The target was a DUF5666 domain-containing protein; the stretch modelled may be only one domain of it. The binder was a nanobody (VHH) of 114 residues. Every statement about binding here came from computed structure predictions; nothing was measured at the bench. Residues were numbered sequentially along each chain shown, so nanobody positions do not follow antibody numbering schemes.

Target sequence: MTSRLKFTASVLAGGLLALSTGIAAHAADTVRVRGKIESFHGSTLVVKTREGETAKITLKDGWKPSSLAKASVDAIKPGDFVGVTSIPTADGKNGAVEVLIFPAAMKGTGEGSYAWDLQPNSTMTNATVANAVKSVNGHSLTLTYKGGEKVISIADGTPIVTTAPATEADLKPGATVFVPSQKADDGTLSSSRVVAGKNGVEPPM

Starting design: QVQLQESGGGLVQAGGSLRLSCAASGSISGILAAGWYRQAPGKQREFVAISLPFGDLPAGSVKGRFTISRDNAKNTVYLQMNSLEPEDTAVYYCNVVHEDNRYWGQGTQVTVSA

Predicted structure:
């Protein structure tokens, strides 16, 4: 009993360590922190998350703030590059949760369609607008990307945003932020970016 | 004007790891996008991992295995590649969007043997 238990523990520890070394080779866990700035001192940003937890994020040397500003859905034109988070609708279509209009220089950057974590069953699609059709109840976008095409409905009131310059004043306690972060094997968070909403815009990401 | 030079490619066995580096002339702080692309023989260039203002996007085929990062103090963009597979064999290119211009490196070969 004791020798078999000790042997089993050794095998489990060795097996778990081997699996842990595979996990340790994944220094790439991405964590998207969403919430309000609690404090910001030196390179340390503390965010109270939407879930009520506290996230402590180390900002890497050379980090940069950016801001999101409200945009009009009517500003979306054929040829624009957009990032759309969508969820399936009951009628088998796709409904936008949010739309980001990229600057022209970023056209094609990260083009494709990916599972997303903004909501359950959400998808992020970065694509060129092939067509935009206005209707009584909102807009419909036809998006083209390498590997596919997707039609997404945009109901009235859907957040539409674009990038804007940020300043240090945008990063004070109480500011709403989105901080795309990397999680190290020891659980510590770091980031080179802080995305703030400008003029009361909450980052919808 | 930004000039990019990749390094860190080479031959590695399946399951192994490599770290690619992309050294930039001048400062890369203020970049709209930085990223890694790859082109296998007979295929189109495809994105691998992109760092955007709102976060990082790995391609679906490399999600959980590859991580993009920056070190602005060293003017360098990195790609950490773990759990490499033979299908990852390609020339890897660094790309940067800075001040409305897109810049490419010369590429570095990654070869993953079975």
């Amino acid at each position: 009993m004791t020798s078999r238990l000790k042997f089993t523990a050794s095998v489990l520890a060795g097996g778990l360590l081997a699996l842990s070394t595979g996990i340790a080779a994944h220094a790439a866990d991405t964590v998207r922190v969403r919430g309000k700035i609690e404090s910001f001192h030196g390179s340390t940003l503390v965010v109270k998350t939407r879930e009520g937890e506290t996230a402590k994020i180390t900002l890497k040397d050379g980090w940069k703030p950016s801001s999101l500003a409200k945009a009009s859905v009517d500003a979306i034109k054929p040829g624009d590059f957009v990032g759309v988070t969508s969820i399936p609708t009951a009628d088998g279509k796709n409904g936008a949760v949010e739309v980001l209009i990229f600057p022209a220089a970023m056209k094609g950057t990260g083009e494709g369609s990916y599972a997303w974590d903004l909501q359950p069953n959400s998808t992020m699609t970065n694509a060129t607008v092939a067509n935009a059709v206005k209707s009584v109840n909102g807009h419909s976008l036809t998006l083209t990307y390498k590997g596919g095409e997707k039609v997404i409905s945009i109901a009235d009131g859907t957040p539409i945003v674009t990038t804007a310059p940020a300043t240090e004043a945008d990063l004070k306690p109480g500011a709403t932020v989105f901080v795309p972060s990397q999680k190290a094997d020891d659980g510590t968070l770091s980031s080179s970016r802080v995305v703030a909403g400008k003029n009361g815009v909450e980052p919808p990401m | 004007q930004v000039q990019l030079q990749e390094s860190g490619g080479g031959l590695v066995q399946a399951g192994g790891s490599l770290r690619l580096s992309c050294a930039a002339s001048g400062s890369i702080s203020g970049i709209l996008a930085a990223g890694w692309y790859r082109q296998a023989p007979g295929k189109q260039r495809e994105f691998v991992a992109i760092s955007l203002p709102f976060g990082d996007l790995p391609a679906g085929s490399v999600k959980g295995r590859f991580t993009i990062s920056r070190d602005n103090a060293k003017n360098t963009v990195y790609l950490q590649m773990n759990s490499l597979e033979p299908e990852d064999t390609a020339v890897y290119y660094c790309n940067v969007v800075h001040e409305d211009n897109r810049y490419w490196g010369q590429g570095t070969q990654v070869t993953v043997s079975a």

In its predicted pose, the starting design met the target with all three CDRs and some framework. In CDR1, L32 sat against the target's M106. In CDR2, I50 and L52 lay on T109, P53 on M106, F54 among L100, F102, F178 and M205, and L57 against Y114 and W116, while the backbone of L52 hydrogen-bonded to R193. In CDR3, V97 touched A105, and R102 hydrogen-bonded to T109 and to the backbone of K107. From the framework, F47 rested on G110 and Y114, Q44 bonded to K146, N72 to the backbone of G62, and R70 sat near R193, a like charge. Each variant below was compared with the current lead, meaning the best design so far, which at first was this one.

The first variant combined P53Q and D56N in CDR2 with D100W and R102H in CDR3. In the lead, P53 sat on the target's M106, D56 came only marginally near Q182, D100 only grazed A105, and R102 bonded to T109 and the backbone of K107. With these four edits, predicted binding weakened sharply, and the lead was unchanged. The model gave no reliable placement for the new side chains, so no contact can be read for them. Replacing the charged R102 may have cost hydrogen bonds, but four edits together leave the blame unassigned.

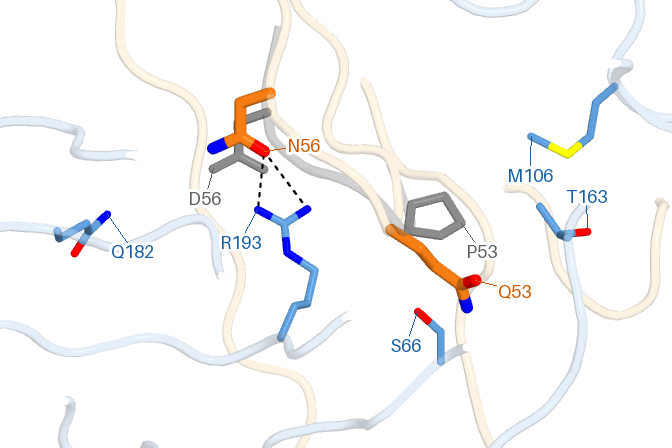
Close-up of P53Q and D56N, with old side chains in gray, new ones in orange, and the target's S66, M106, T163, Q182 and R193 in blue. These views use one predicted model apiece and draw its polar contacts as dashes; a bond that most other predictions lack is treated as absent in the text.

Next came S51R, a single edit in CDR2. S51 was a small polar residue just brushing the target's R193. The edit was predicted to make the binder bind the target worse, and the lead stayed as it was. The new side chain's position could not be trusted, but a likely reason is charge: an arginine here would bring a second positive group towards R193.

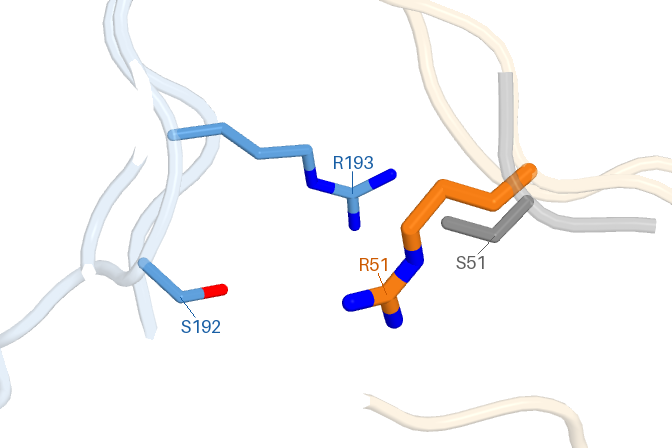
Close-up of S51R, with the target's S192 and R193.

Another variant joined L32Y in CDR1, P53W in CDR2, and D100M and R102S in CDR3. L32 and P53 both rested on the target's M106, D100 skimmed A105, and R102 held its bonds to T109 and the backbone of K107. After these edits, the binder was predicted to hold the target more loosely than the current lead did, so none was kept. Again the new contacts were not reliably resolved. Serine is shorter than arginine and uncharged, so lost bonding at 102 is one possible reason, though nothing separates it from the other three edits.

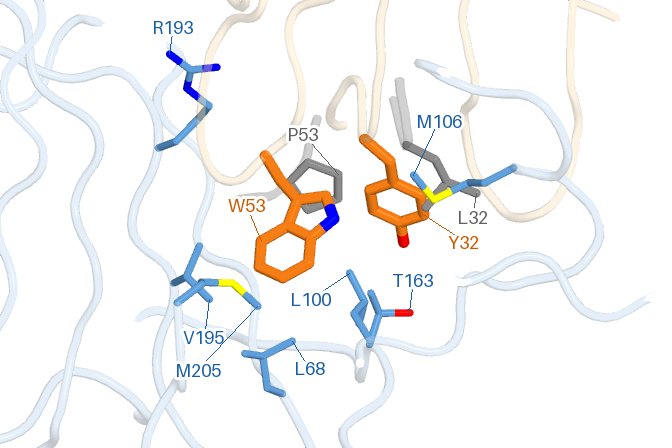
Close-up of P53W and L32Y, with the target's L68, L100, M106, T163, R193, V195 and M205.

L52Q was tried alone in CDR2. L52 lay on the target's T109, and its backbone hydrogen-bonded to R193. For this variant, predicted affinity matched that of the current lead, which stayed in place. Q52 kept the backbone bond and moved onto F102 and M106. Nearby, F54 gained L68 and T163 but lost F102, and L32 lost M106. Glutamine is polar but still long enough to cover hydrophobic neighbours, which may be why the swap cost little.

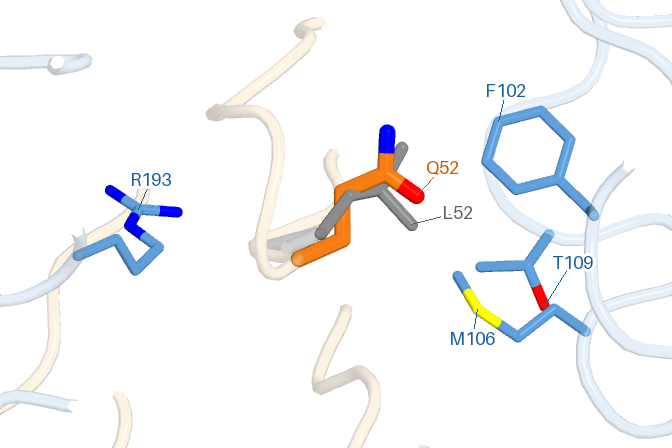
Close-up of L52Q, with the target's F102, M106, T109 and R193.

G30E changed a CDR1 glycine that had no lasting contact with the target. Against the current lead, the G30E variant tied on predicted affinity, and the edit was not carried forward. The pose shifted somewhat, yet E30 found no lasting contact either. A residue that stays clear of the target has little to gain or lose directly, which probably explains the tie.

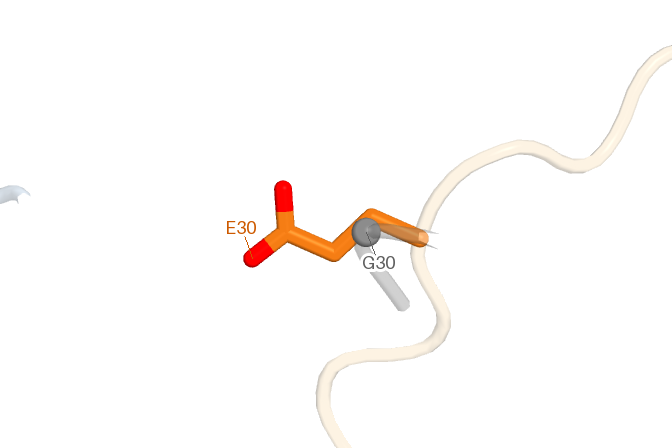
Close-up of G30E; no target residue is close enough to be drawn.

Then came P53F, alone, in CDR2. P53 still rested on the target's M106 in the lead. This edit was predicted to improve binding, and by a large margin, so P53F was carried forward into a new lead. F53 reached a different set of target residues: S66, L68, L100, T163 and V195. The pose shifted, F54 gained W116, and F47 lost Y114. The likely reason is that a large hydrophobic ring buries far more against this mostly nonpolar group than proline could.

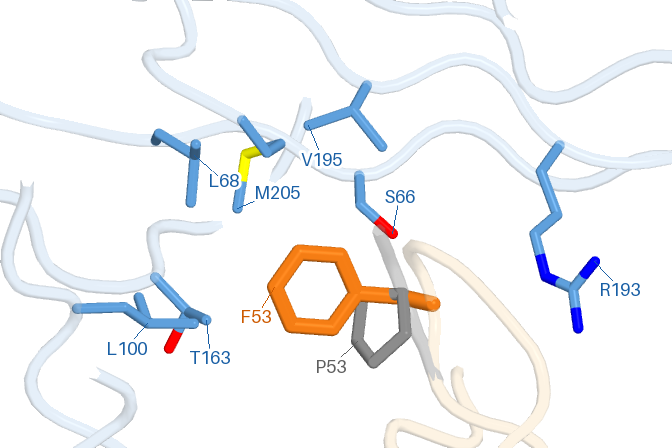
Close-up of P53F, with the target's S66, L68, L100, T163, R193, V195 and M205.

On that lead, H98T altered a CDR3 histidine with no lasting target contact. With H98T, predicted binding improved, and the edit joined the lead. The contacts do not explain why. T98 only skimmed A105, and its neighbour V97 lost its hold on A105 and M106. Elsewhere, F47 regained Y114, and the framework residues S17 and Q80 touched the target's A24 and A25.

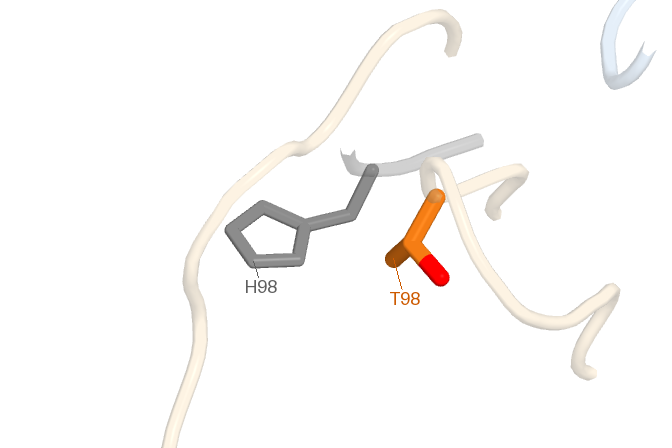
Close-up of H98T; no target residue is close enough to be drawn.

The following variant made four edits: F54I and L57V in CDR2, V97T and R102N in CDR3. In the lead, F54 lay among the target's L100, F102, W116, M124 and F178, and L57 against Y114 and W116. V97 lightly touched A105 and T109, while R102 bonded to T109 and to the backbones of A105 and K107. Together, the edits were predicted to make the binder bind the target worse, and the lead stood. I54 kept only W116 and F178 and added M205; V57 kept only W116. T97 bonded to T109 and touched M106, but N102 had no hydrogen bond and merely rested on G108. Smaller side chains in the hydrophobic part of the site are a plausible cause, though the four effects cannot be separated.

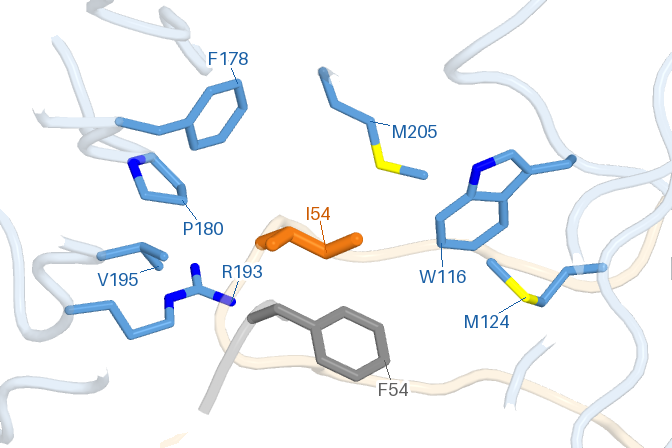
Close-up of F54I, with the target's W116, M124, F178, P180, R193, V195 and M205.

R102K tested that CDR3 position alone. R102 bonded to the target's T109 and to the backbones of A105 and K107. After R102K, the binder was predicted to hold the target about as tightly as the current lead did, and the edit was not adopted at this point. K102 kept only the bond to the backbone of K107. Lysine retains the positive charge and much of the length, which may be enough here.

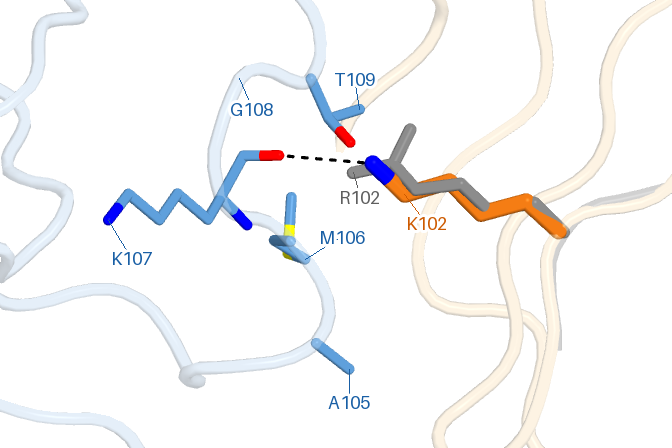
Close-up of R102K, with the target's A105, M106, K107, G108 and T109.

D100T replaced a CDR3 aspartate that, in this lead, made no lasting contact with the target. Predicted affinity for the D100T variant matched the current lead's, and the lead did not change. T100 made no lasting contact either, so the tie probably reflects a side chain that does not take part in the interface.

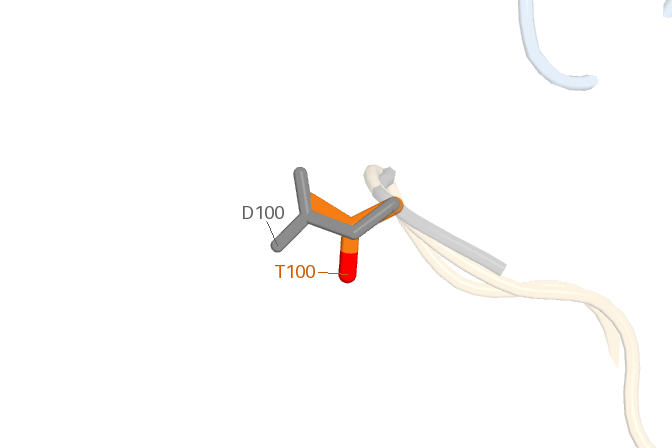
Close-up of D100T; no target residue is close enough to be drawn.

L32F put an aromatic ring in CDR1, where L32 rested on the target's P103 and M106. Against the current lead, the L32F variant lost on predicted affinity and was set aside. F32 touched the same two residues. The backbone of G55 gained a hydrogen bond to R193, while R102 lost its bond to the backbone of A105. These changes are too mixed to account for the loss.

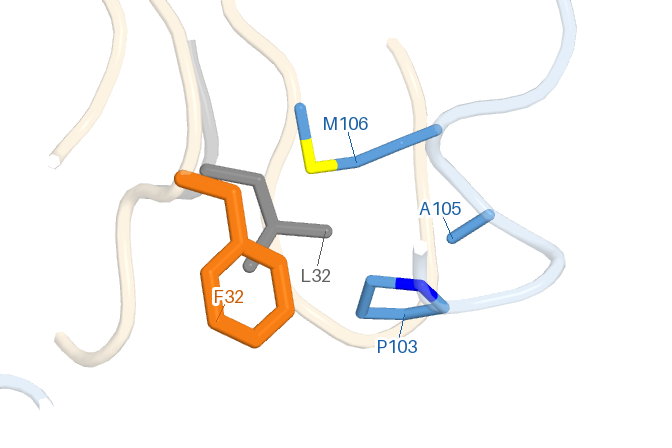
Close-up of L32F, with the target's P103, A105 and M106.

The next variant paired L57F in CDR2 with R102K in CDR3. L57 lay against the target's Y114 and W116, and R102 bonded to T109 and to the backbones of A105 and K107. The pair was predicted to improve binding, and both edits entered the lead. F57 kept Y114 and W116 and added M124, while K102 kept the backbone of K107. L52 also reached F102, and the backbone of G55 bonded to R193. Since R102K alone had tied, the gain more likely came from L57F, whose ring suits an aromatic, hydrophobic patch, but L57F was never tried alone.

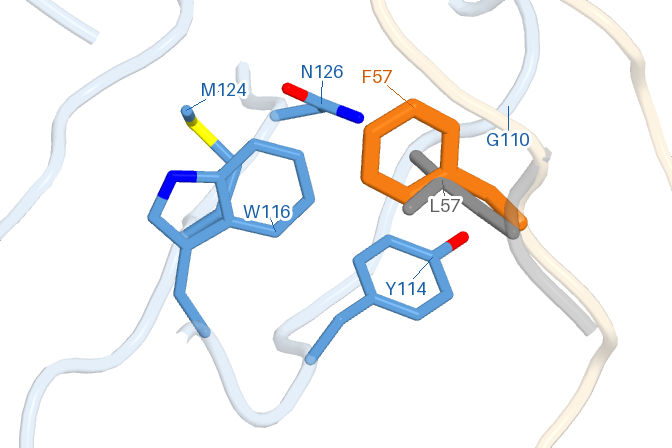
Close-up of L57F, with the target's G110, Y114, W116, M124 and N126.

L32F returned on the new lead, this time with S51G in CDR2. L32 rested on the target's P103 and M106, and S51 now hydrogen-bonded to R193. With L32F and S51G, predicted binding held steady, and neither edit was kept. F32 touched A105 as well as P103 and M106, and F53 gained F102, but G51 only skirted R193. The extra hydrophobic contact may have offset the lost hydrogen bond, though the pair cannot be split.

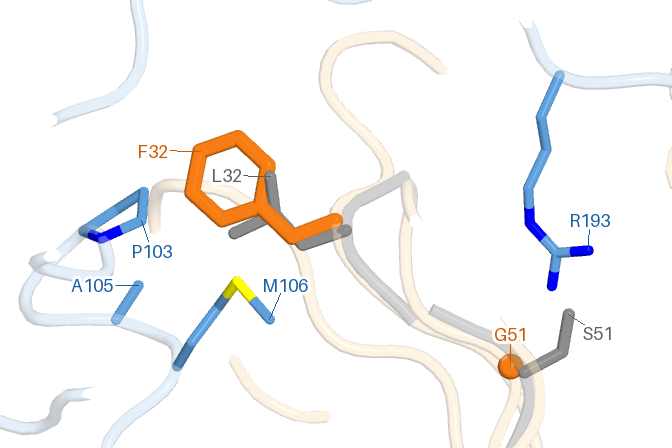
Close-up of L32F and S51G, with the target's P103, A105, M106 and R193.

D100T was also repeated on this lead, where D100 again had no lasting contact with the target. The edit was predicted to make the binder bind the target no differently, and it was not carried forward. T100 stayed out of contact. K102 lost its bond to the backbone of K107, with no visible penalty. As before, a residue clear of the interface probably had little to contribute.

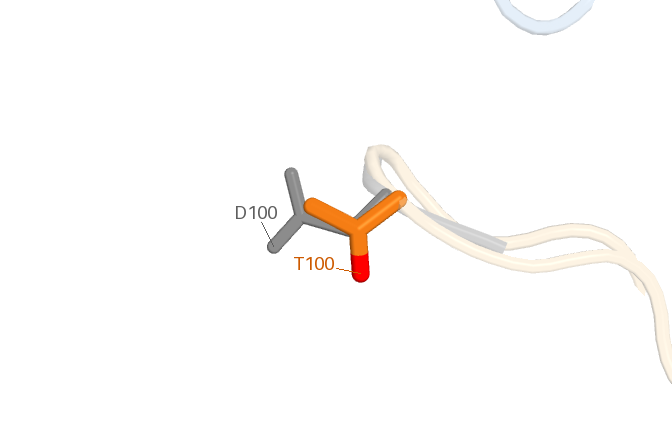
Close-up of D100T on the later lead; no target residue is close enough to be drawn.

The next variant combined D56N in CDR2 with E99F in CDR3. In this lead, D56 formed a salt bridge with the target's R193, and E99 came only lightly near P103 and A105. After the two edits, the binder was predicted to hold the target more loosely than the current lead did, and the lead stood. N56 still hydrogen-bonded to R193, but without a charge. F99 did no more than graze A105. Losing the negative charge opposite R193 is a reasonable suspect, though E99F came along with it.

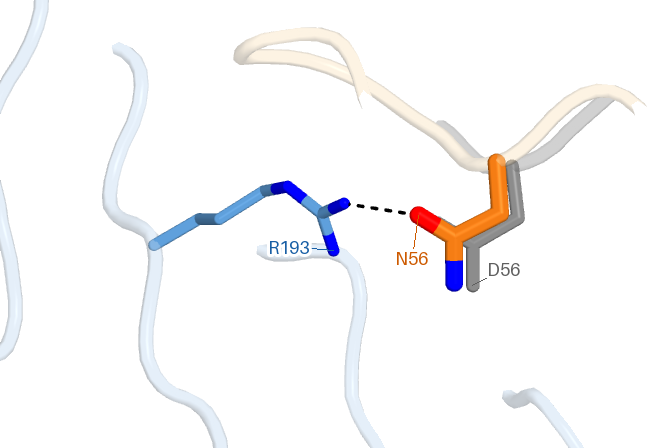
Close-up of D56N, with the target's R193.

L52S and D56E were then made together in CDR2. L52 covered the target's F102 and M106 while its backbone bonded to R193, and D56 held its salt bridge with R193. For this variant, predicted affinity fell far below the current lead's, and neither edit was kept. E56 preserved the salt bridge and S52 the backbone bond, but S52 no longer touched F102 or M106. F57 also lost M124, and G55 its backbone bond to R193. Serine is probably too small and polar to cover the hydrophobic pair, though the share due to D56E is unknown.

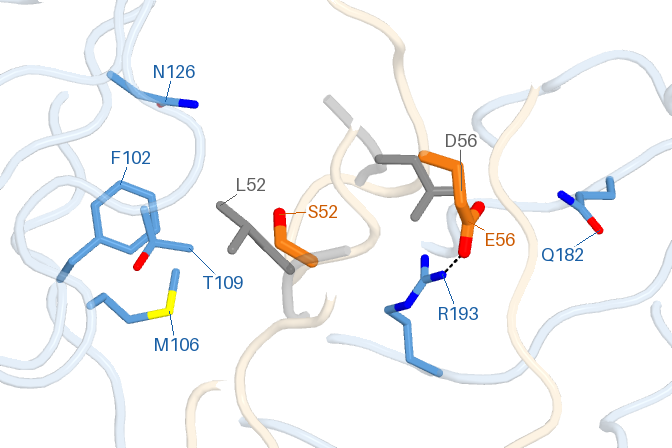
Close-up of L52S and D56E, with the target's F102, M106, T109, N126, Q182 and R193.

The last variant made four edits: A33G in CDR1, P58Y in CDR2, and N95L and E99Y in CDR3. A33 had slight contact with the target's T109, P58 with Y114, and E99 with P103 and A105; N95 had no lasting contact. Against the current lead, this variant won on predicted affinity, and all four edits were carried forward. Y99 settled on T163, A164 and P165 and hydrogen-bonded to the backbone of A164. Y58 and L95 had only slight contact, with Y114 and T109, and G33 had none. The framework residue Y37 gained hydrogen bonds to the backbones of G108 and G110. Tyrosine offers both a ring and a polar group, so Y99 is the likeliest contributor, but the four edits were not separated.

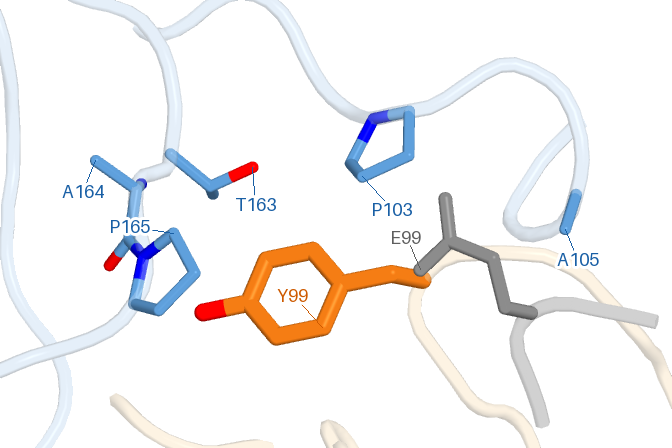
Close-up of E99Y, with the target's P103, A105, T163, A164 and P165.

That variant was the best design overall. It carried P53F, H98T, L57F, R102K, A33G, P58Y, N95L and E99Y, and was predicted to bind far better than the starting design, with a confidently modelled interface.

Final design: QVQLQESGGGLVQAGGSLRLSCAASGSISGILGAGWYRQAPGKQREFVAISLFFGDFYAGSVKGRFTISRDNAKNTVYLQMNSLEPEDTAVYYCLVVTYDNKYWGQGTQVTVSA

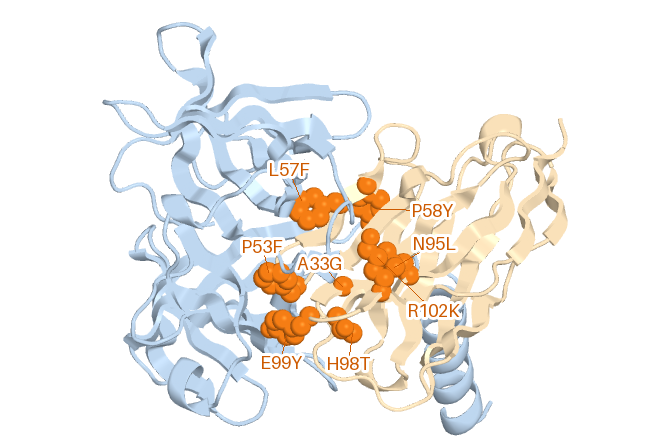
The whole final complex, target in pale blue and binder in pale orange, with the side chains that differ from the start as orange spheres.

The predictions favored a binder that covers the target's hydrophobic surface with CDR2 and secures the edges with polar contacts. The clearest lesson was at position 53, where phenylalanine alone brought a large gain by reaching the target's S66, L100, T163 and V195. Tryptophan and glutamine there appeared only in losing combinations, so neither was judged fairly. Positions 54 and 57 also seemed to want large hydrophobic side chains against L100, F102, Y114, W116, M124 and F178. Phenylalanine at 57 came with a gain, and trimming both positions came with a loss, but always alongside other edits.

Position 52 needed reach over F102 and M106: leucine served, glutamine alone was tolerated, and serine appeared in a large loss. At position 32, leucine was the safer choice, since phenylalanine alone lost ground and only tied when paired with S51G.

Around the target's R193, the predictions favored a negative charge at 56, with aspartate the best supported, and a small residue at 51. Arginine at 51 is best avoided. At 102, a long, positively charged side chain worked, and lysine equalled arginine; histidine, serine and asparagine appeared only in losing groups. At 99, tyrosine looked promising beside T163, A164 and P165, while phenylalanine did not find that contact in the one combination tried.

Positions 30 and 100 lay clear of the target, and the single edits there changed little, so they offer freedom more than affinity. The gain from threonine at 98 remains unexplained, and is better kept as an observation than taught as a rule.